The target is a DUF4440 domain-containing protein from Chloroflexota.

Target sequence: MNRRHSRQNATFWLARLNCDVAALVRLMADEAVQINSVGRVVSKAEVIASFDSSERHWDETHSNDFRVRVYDETTVVIGPWQARGVNTGQTFEYSARYLSVWIWRDGRWQMTVDQSTDIT

Starting nanobody, numbered sequentially along the chain: QVQLVESGGGLVQAGGSLRLSCAASGFTLSSYSVWWYRQAPGKEREWVAAILGGSGSTWYADSVKGRFTISRDNAKNTVYLQMNSLKPEDTAVYYCNVIKKLNNYDFDTYWGQGTQVTVSA

Backbone model:
């Protein structure tokens, strides 16, 4: 069970990194909200819109050493993620700590709340 | 000044068809992503279909895939939801939500007031 939750979480972060809209549509609950780094609450539709025609290009990403807490049909994931990429010929690195809440509904895990804080 | 109006709802028998419209005035809809949601009494609002502003890609909830088609007519500044093979469980108020990303943190977002679809057995 923890291995399955870990794979859903990893798939979600890779989908965000790769701008994989199809994966995001499947993994996010329809009522899902994300709190962005400046504290704004954004909807699933807004999250998907932000990855459509994305200007961001990432070469690699990691989400190691994340923790999973299972409470019946609810799962909380807390972990770091790191990414490296190139923007206008310059290599850059990005780090964040995230908290995501997943629920088991309709035979699948769906992400309902997500928040990430930049690590500078 | 800025308006988003749904229309095309009504009463239809199971197996029938309806076409919903989401028409914008006061802004140009062509660069906006458009999401159709529905809400039945006593239930949570759920996503039905989407057409994305950047790519033009279309996406459907499993419950409507193969029966519903979303399309965009930029000349009429309108997005349509063609609903075929309607079932009683499709009964709901249907809403359109239009979104455009403004920057890394902000969005231009509008909701319509909804149009009722009732599918009788």
């Amino acid at each position: 069970m923890n291995r399955r939750h870990s794979r859903q979480n990893a798939t979600f972060w890779l989908a965000r990194l790769n701008c994989d809209v199809a994966a995001l549509v499947r993994l996010m609950a329809d009522e899902a909200v994300q709190i962005n780094s400046v504290g704004r609450v954004v909807s699933k539709a807004e999250v998907i819109a932000s990855f459509d025609s994305s200007e961001r290009h990432w070469d690699e990403t990691h989400s190691n050493d994340f923790r999973v807490r299972v409470y019946d049909e609810t799962t909380v994931v807390i972990g770091p993620w790191q990414a490296r990429g190139v923007n206008t010929g310059q290599t850059f690195e990005y780090s964040a700590r995230y908290l995501s809440v997943w629920i088991w509904r309709d035979g699948r895990w769906q992400m309902t709340v997500d928040q990430s804080t930049d690590i500078t | 000044q800025v308006q988003l109006v749904e229309s095309g709802g009504g009463l239809v028998q199971a197996g029938g068809s309806l076409r919903l419209s989401c028409a914008a005035s006061g802004f140009t809809l062509s660069s906006y992503s458009v999401w159709w949601y529905r809400q039945a009494p006593g239930k949570e609002r759920e996503w039905v279909a989407a057409i994305l502003g950047g790519s033009g890609s279309t996406w459907y909830a499993d419950s409507v895939k193969g029966r519903f088609t979303i399309s965009r007519d930029n000349a009429k500044n309108t997005v349509y939801l063609q609903m075929n093979s309607l079932k009683p469980e499709d009964t709901a108020v249907y809403y359109c939500n239009v979104i455009k990303k403004l920057n890394n943190y902000d969005f231009d977002t509008y909701w319509g007031q909804g149009t009722q679809v009732t599918v009788s057995a």

All structures and binding effects described here are computed, and none has been measured.

The first mutant combines W35→F in CDR1 with I99→V and Y105→V in CDR3, and predicted binding is essentially unchanged. F35 keeps the tryptophan's contacts with target A45 and I48 but no longer reaches K44. V99 covers the target's A45, E46 and A49 as isoleucine did, while V105 preserves the backbone hydrogen bond to target N36 and the contact with V38. The starting design remains the template.

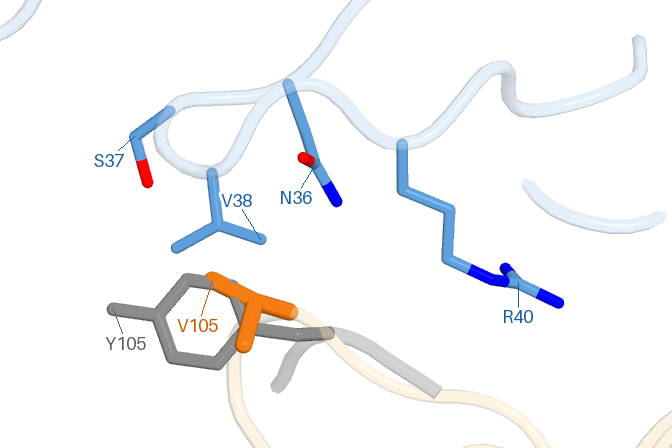
Y105→V near target N36, S37, V38 and R40, with the old side chain in gray, the new one in orange and target residues in blue. Dashes in these pictures mark polar contacts in a single prediction; the discussion ignores those that don't recur across predictions.

Pairing I99→L with Y105→V is predicted to diminish binding sharply. The mutant cannot be placed reliably on the target, so there are no new contacts to read. Since V105 was just tolerated, suspicion falls on L99. Isoleucine and valine branch next to the backbone, and leucine, branching farther out, may fit poorly against target A45, E46 and A49.

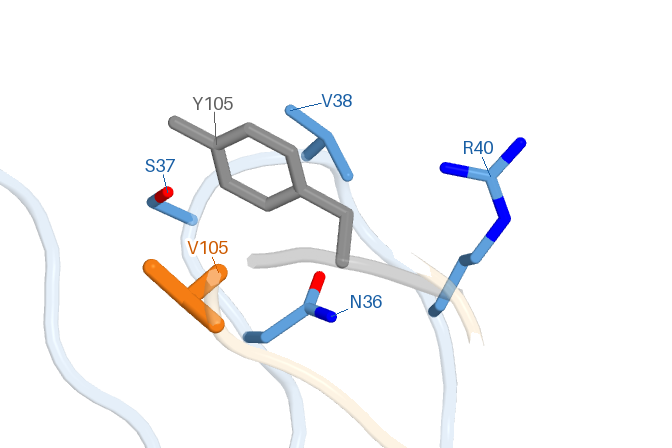
Y105→V near target N36, S37, V38 and R40, with the mutant overlaid on the template's pose.

With W35→M, Y105→F and F107→R, the modelled interface deteriorates, and the binding position becomes uncertain. In the template, CDR3's F107 lies against target V42, E46 and S50. Arginine puts a flexible, charged group in place of that flat ring, a plausible cost, although the three substitutions cannot be judged separately.

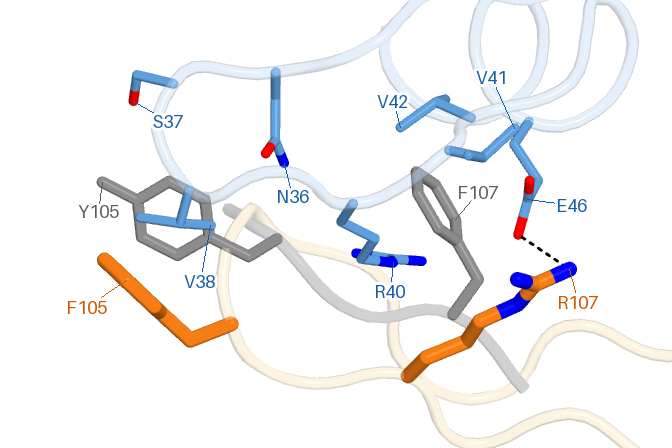
F107→R and Y105→F, shown with target N36, S37, V38, R40, V41, V42 and E46.

G53→A in CDR2 and L102→V in CDR3 leave predicted binding about where it was. Binder position 53 only grazes target D52 with either residue, and 102 makes no consistent contact before or after. The nanobody's W35 loses touch with target K44, at no apparent cost. Neither substitution is kept.

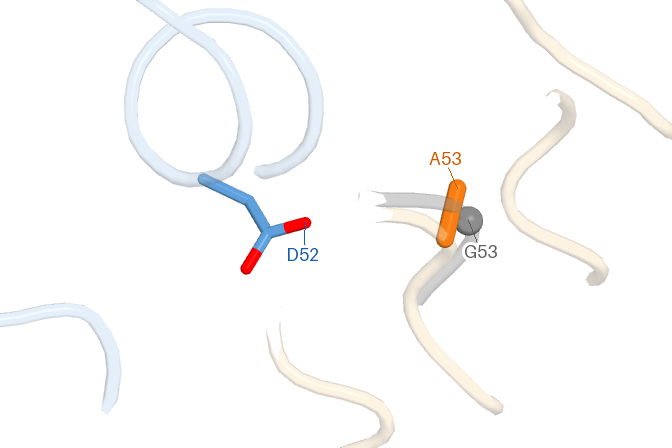
G53→A beside target D52.

F107→I, on its own, is predicted to diminish binding. The phenylalanine's contacts with target V42, E46 and S50 give way to a complex too uncertain to interpret. Isoleucine is also hydrophobic, so this spot probably needs the reach or flat face of the ring as well.

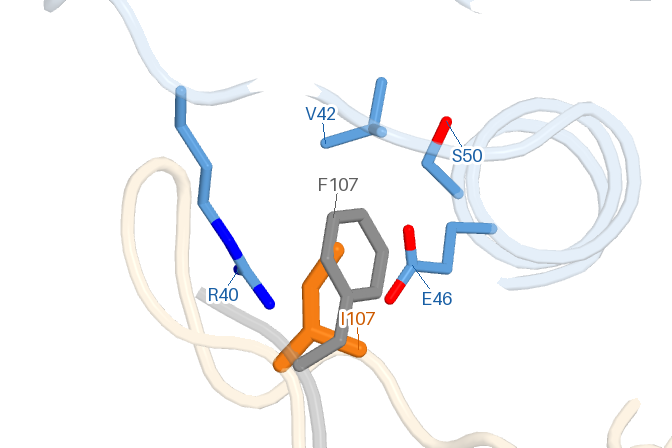
F107→I among target R40, V42, E46 and S50.

The next mutant carries Y105→M and F107→L, and its modelled interface deteriorates, with no dependable pose. Both CDR3 rings are gone, one from beside target V38 and the other from V42, E46 and S50. Losing F107 could be explanation enough, so this says little about methionine at 105.

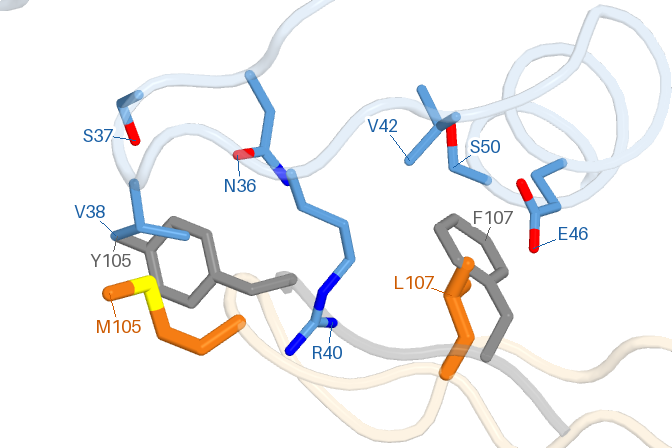
F107→L and Y105→M, shown with target N36, S37, V38, R40, V42, E46 and S50.

Together, S33→T in CDR1 and Y105→D and F107→M in CDR3 are predicted to diminish binding greatly. The binder's S33 only brushes target A49 in the template, and the mutant's placement is unresolved. Removing the ring at 107 while putting a charge beside the target's nonpolar V38 may compound the damage. The starting design is still the template.

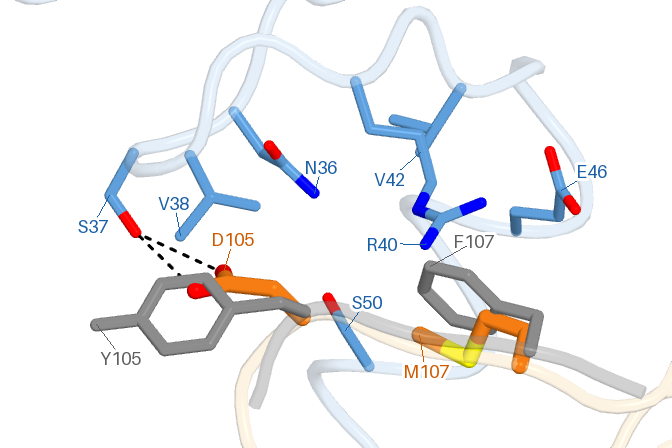
Y105→D and F107→M, shown with target N36, S37, V38, R40, V42, E46 and S50.

W59→F, a single substitution in CDR2, is predicted to boost binding. Tryptophan rests on target V21 and A22, and phenylalanine retains both while also reaching V25. The smaller ring seems to settle more fully into this nonpolar helical patch. This mutant becomes the template.

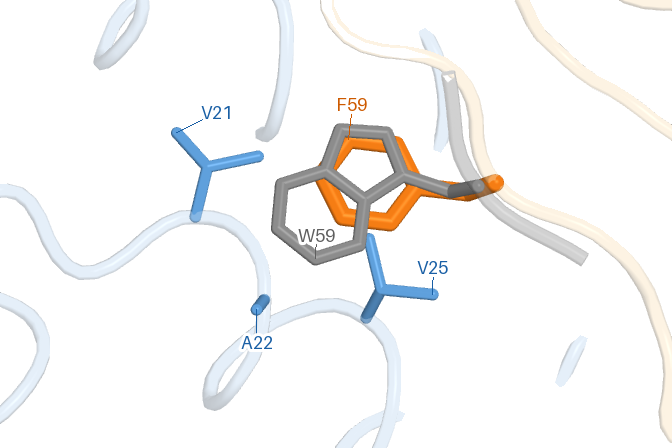
W59→F against target V21, A22 and V25.

When G54→N in CDR2 is combined with N104→D in CDR3, the modelled interface improves. Glycine offers target D52 only a backbone hydrogen bond. Asparagine keeps it, lies against D52 and bonds to that residue's backbone through its side chain. Meanwhile, the binder's D104 turns a glancing contact with target R56 into a salt bridge. Either could account for the gain, and both enter the template.

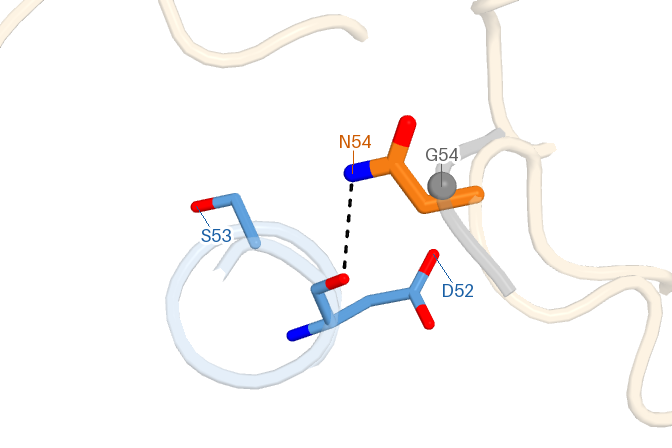
G54→N beside target D52 and S53.

Y105→F alone makes no appreciable difference to predicted binding. The backbone hydrogen bond to target N36 and the ring's contact with V38 both survive, suggesting that the tyrosine hydroxyl contributes little here. The template keeps Y105.

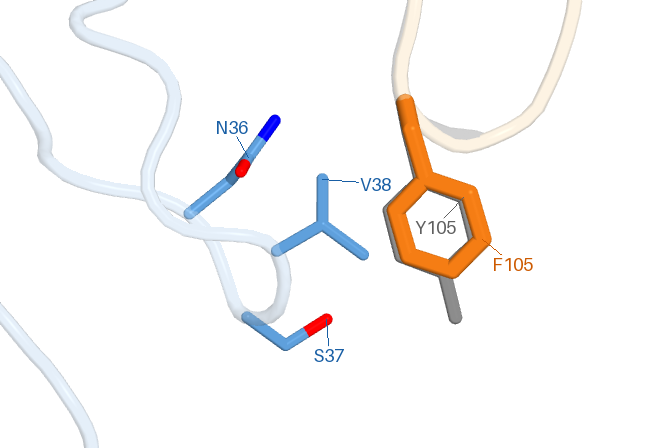
Y105→F beside target N36, S37 and V38.

Substituting in all three CDRs at once, with W35→H, L52→M and K101→A, is predicted to boost binding. H35 gives up target K44 but stays against A45 and I48, and its polar ring adds a hydrogen bond to the A45 backbone. M52 holds target I48 and D52 while releasing V21, and A101 touches target S50 as lysine did.

The nanobody's framework also gains contacts: Y37 meets target A45 and bonds to its backbone, and E44 reaches target E31. The binder's S55 loses its side-chain hydrogen bond to target D52. A smaller residue at 35 may let the framework sit closer, but no substitution is isolated. All three join the template.

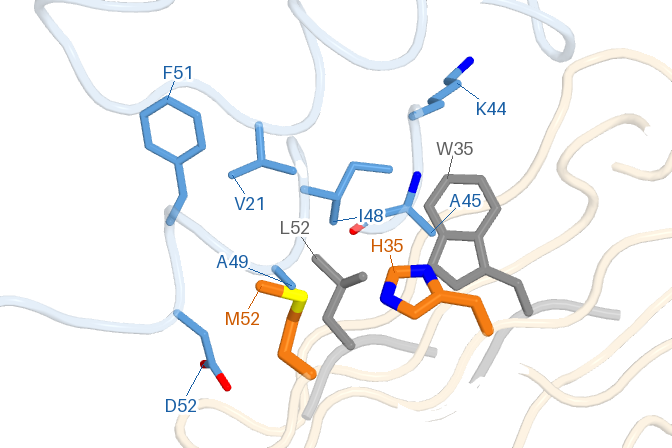
W35→H and L52→M, shown with target V21, K44, A45, I48, A49, F51 and D52.

For I99→V with Y105→Q, the modelled interface holds steady. V99 keeps target E46 and A49 but loses A45. In the current template, Y105 has additional hydrogen bonds, to target D118 and through its own backbone to R40. Glutamine drops these, gains one to target S37, and retains the V38 contact and the backbone bond to N36. That retained pair may be what matters most. The template stays as it is.

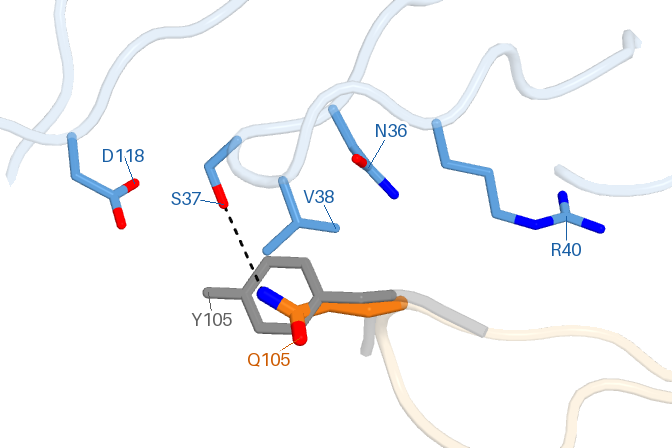
Y105→Q among target N36, S37, V38, R40 and D118.

Three CDR2 substitutions, M52→Y, G53→R and F59→L, make the modelled interface deteriorate badly. The larger residues find extra contacts, Y52 with target V21 and A49, and R53 with target D52, S53 and S54, but the nanobody shifts. L59 leaves target V21 and A22 and scarcely reaches V25. The binder's H35 and Y37 lose their hydrogen bonds to target A45, and its D62 ends up near the like-charged target D30. Added bulk may be levering the nanobody away from better contacts.

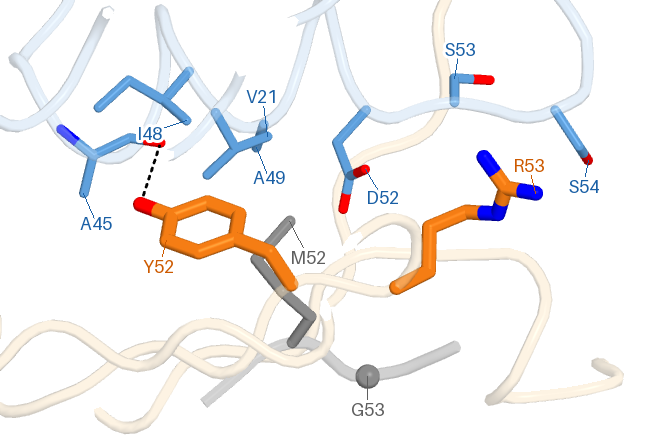
M52→Y and G53→R, shown with target V21, A45, I48, A49, D52, S53 and S54.

Y105→R and T109→L, both in CDR3, are predicted to diminish binding substantially. R105 keeps the backbone bond to target N36 and the V38 contact, but loses the bonds to R40 and D118. L109 cannot replace threonine's hydrogen bond to target E46. The salt bridge from binder D104 to target R56 also disappears, as do framework contacts with target D30 and E31. Since glutamine at 105 shed the same bonds harmlessly, likelier causes are the new positive charge near target R40, the lost threonine, or both.

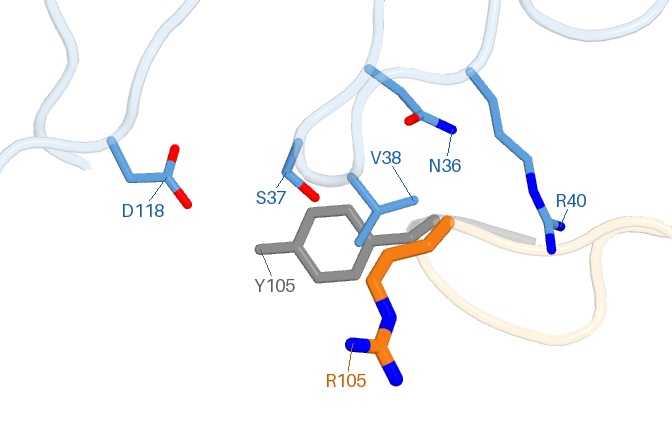
Y105→R among target N36, S37, V38, R40 and D118.

A mutant with N54→K, Y105→F and D106→A comes out level with the template in predicted binding. K54 retains only the backbone hydrogen bond to target D52, F105 keeps target N36 and V38 without R40 or D118, and A106 abandons the salt bridge to target R40. The contacts do not explain why these losses cost so little. None of the substitutions is carried forward.

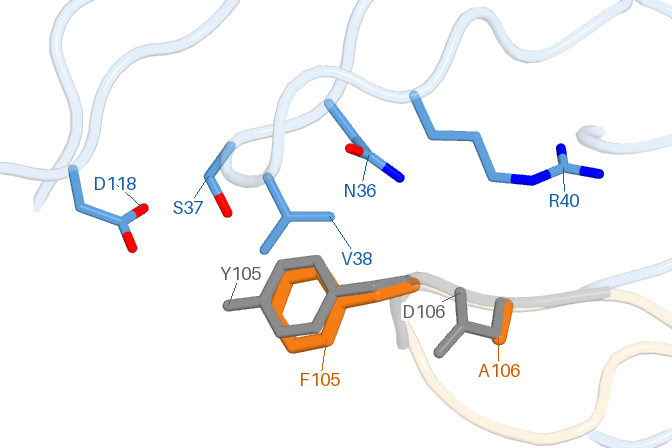
Y105→F and D106→A, shown with target N36, S37, V38, R40 and D118.

With I99→M as the only substitution, the modelled interface deteriorates markedly. Methionine touches the same target residues, A45, E46 and A49, and the only contact lost is between binder A101 and target S50, which hardly explains so large a drop. Taken with the leucine and valine mutants, the result suggests that position 99 needs a compact side chain branched at the beta carbon.

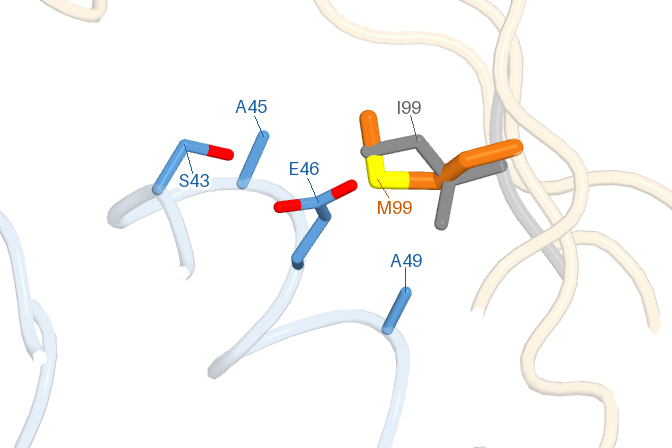
I99→M against target S43, A45, E46 and A49.

S55→T in CDR2 and D106→N in CDR3 have little effect on predicted binding. T55 loses serine's backbone hydrogen bond to target D52, and the neutral N106 only skims target R40. Binder A101 also slips off target S50. For a second time, the salt bridge from 106 appears dispensable. The template is unchanged.

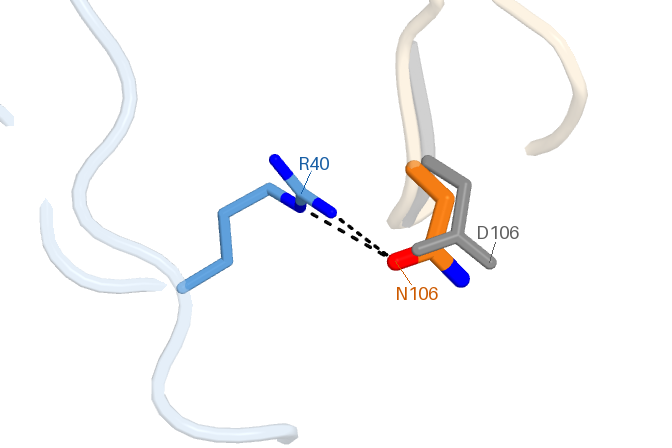
D106→N beside target R40.

Combining M52→R, G53→A and D106→I is predicted to diminish binding severely. R52 leaves target I48 and D52 for A49 and a hydrogen bond to the F51 backbone. A53 loses glycine's backbone bond to target D52, and I106 gives up target R40. The nanobody moves, breaking the bond from its Y37 to target A45 and the contact from its E44 to target E31. Changes at 53 and 106 were tolerated in other mutants, so the long, charged R52 is the leading suspect.

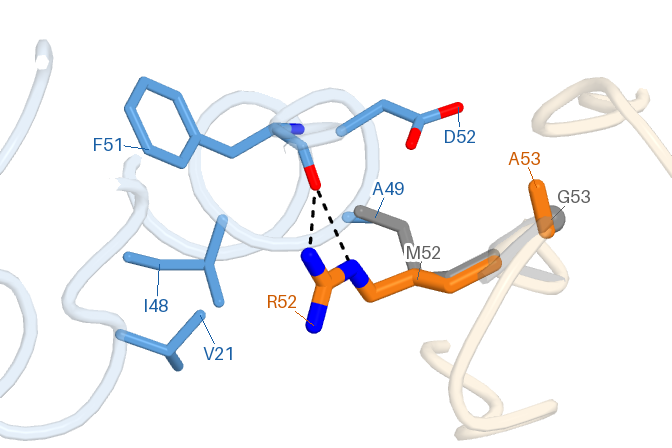
M52→R and G53→A near target V21, I48, A49, F51 and D52, with the template overlaid on the mutant's pose.

The best design overall is the template carrying W35→H, L52→M, G54→N, W59→F, K101→A and N104→D. It is predicted to bind far better than the starting nanobody, with a confidently modelled interface.

Final sequence: QVQLVESGGGLVQAGGSLRLSCAASGFTLSSYSVHWYRQAPGKEREWVAAIMGNSGSTFYADSVKGRFTISRDNAKNTVYLQMNSLKPEDTAVYYCNVIKALNDYDFDTYWGQGTQVTVSA

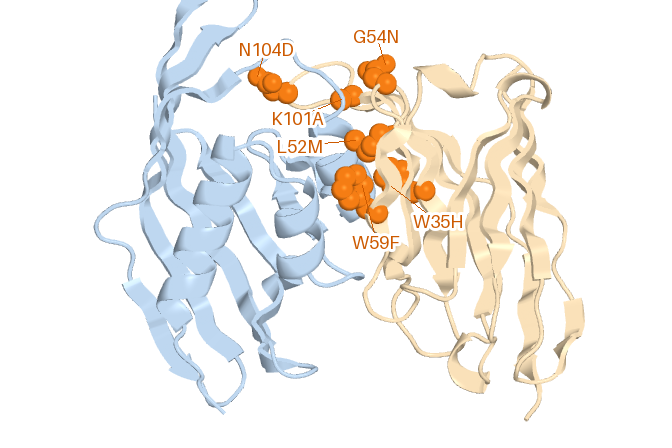
The whole final complex, with the target in pale blue, the nanobody in pale orange and side chains that differ from the start as orange spheres.

Against this target, the predictions favor a close fit along the helix running from K44 to F51. The clearest requirements on the binder are phenylalanine at 107, over target V42, E46 and S50, and isoleucine or valine at 99, against target E46 and A49. Phenylalanine at binder position 59 suits the target's V21, A22 and V25 better than tryptophan does. The framework's W47, never varied, lies between the two patches.

Around this core, the predictions favor hydrogen bonds from binder H35 and Y37 to the target's A45 backbone, a medium-sized nonpolar residue at 52 against target I48, and a CDR2 backbone that bonds to target D52. Binder D104 opposite target R56 and T109 opposite target E46 are worth keeping, though neither was tested alone. Position 105 accepts varied neutral side chains that preserve the contacts with target N36 and V38, and the charge at 106 appears optional.

The predictions argue against removing the ring at binder position 107 or placing leucine or methionine at 99. Less certainly, because they came with other substitutions, tyrosine or arginine at 52 and charged residues at 105 are also best avoided.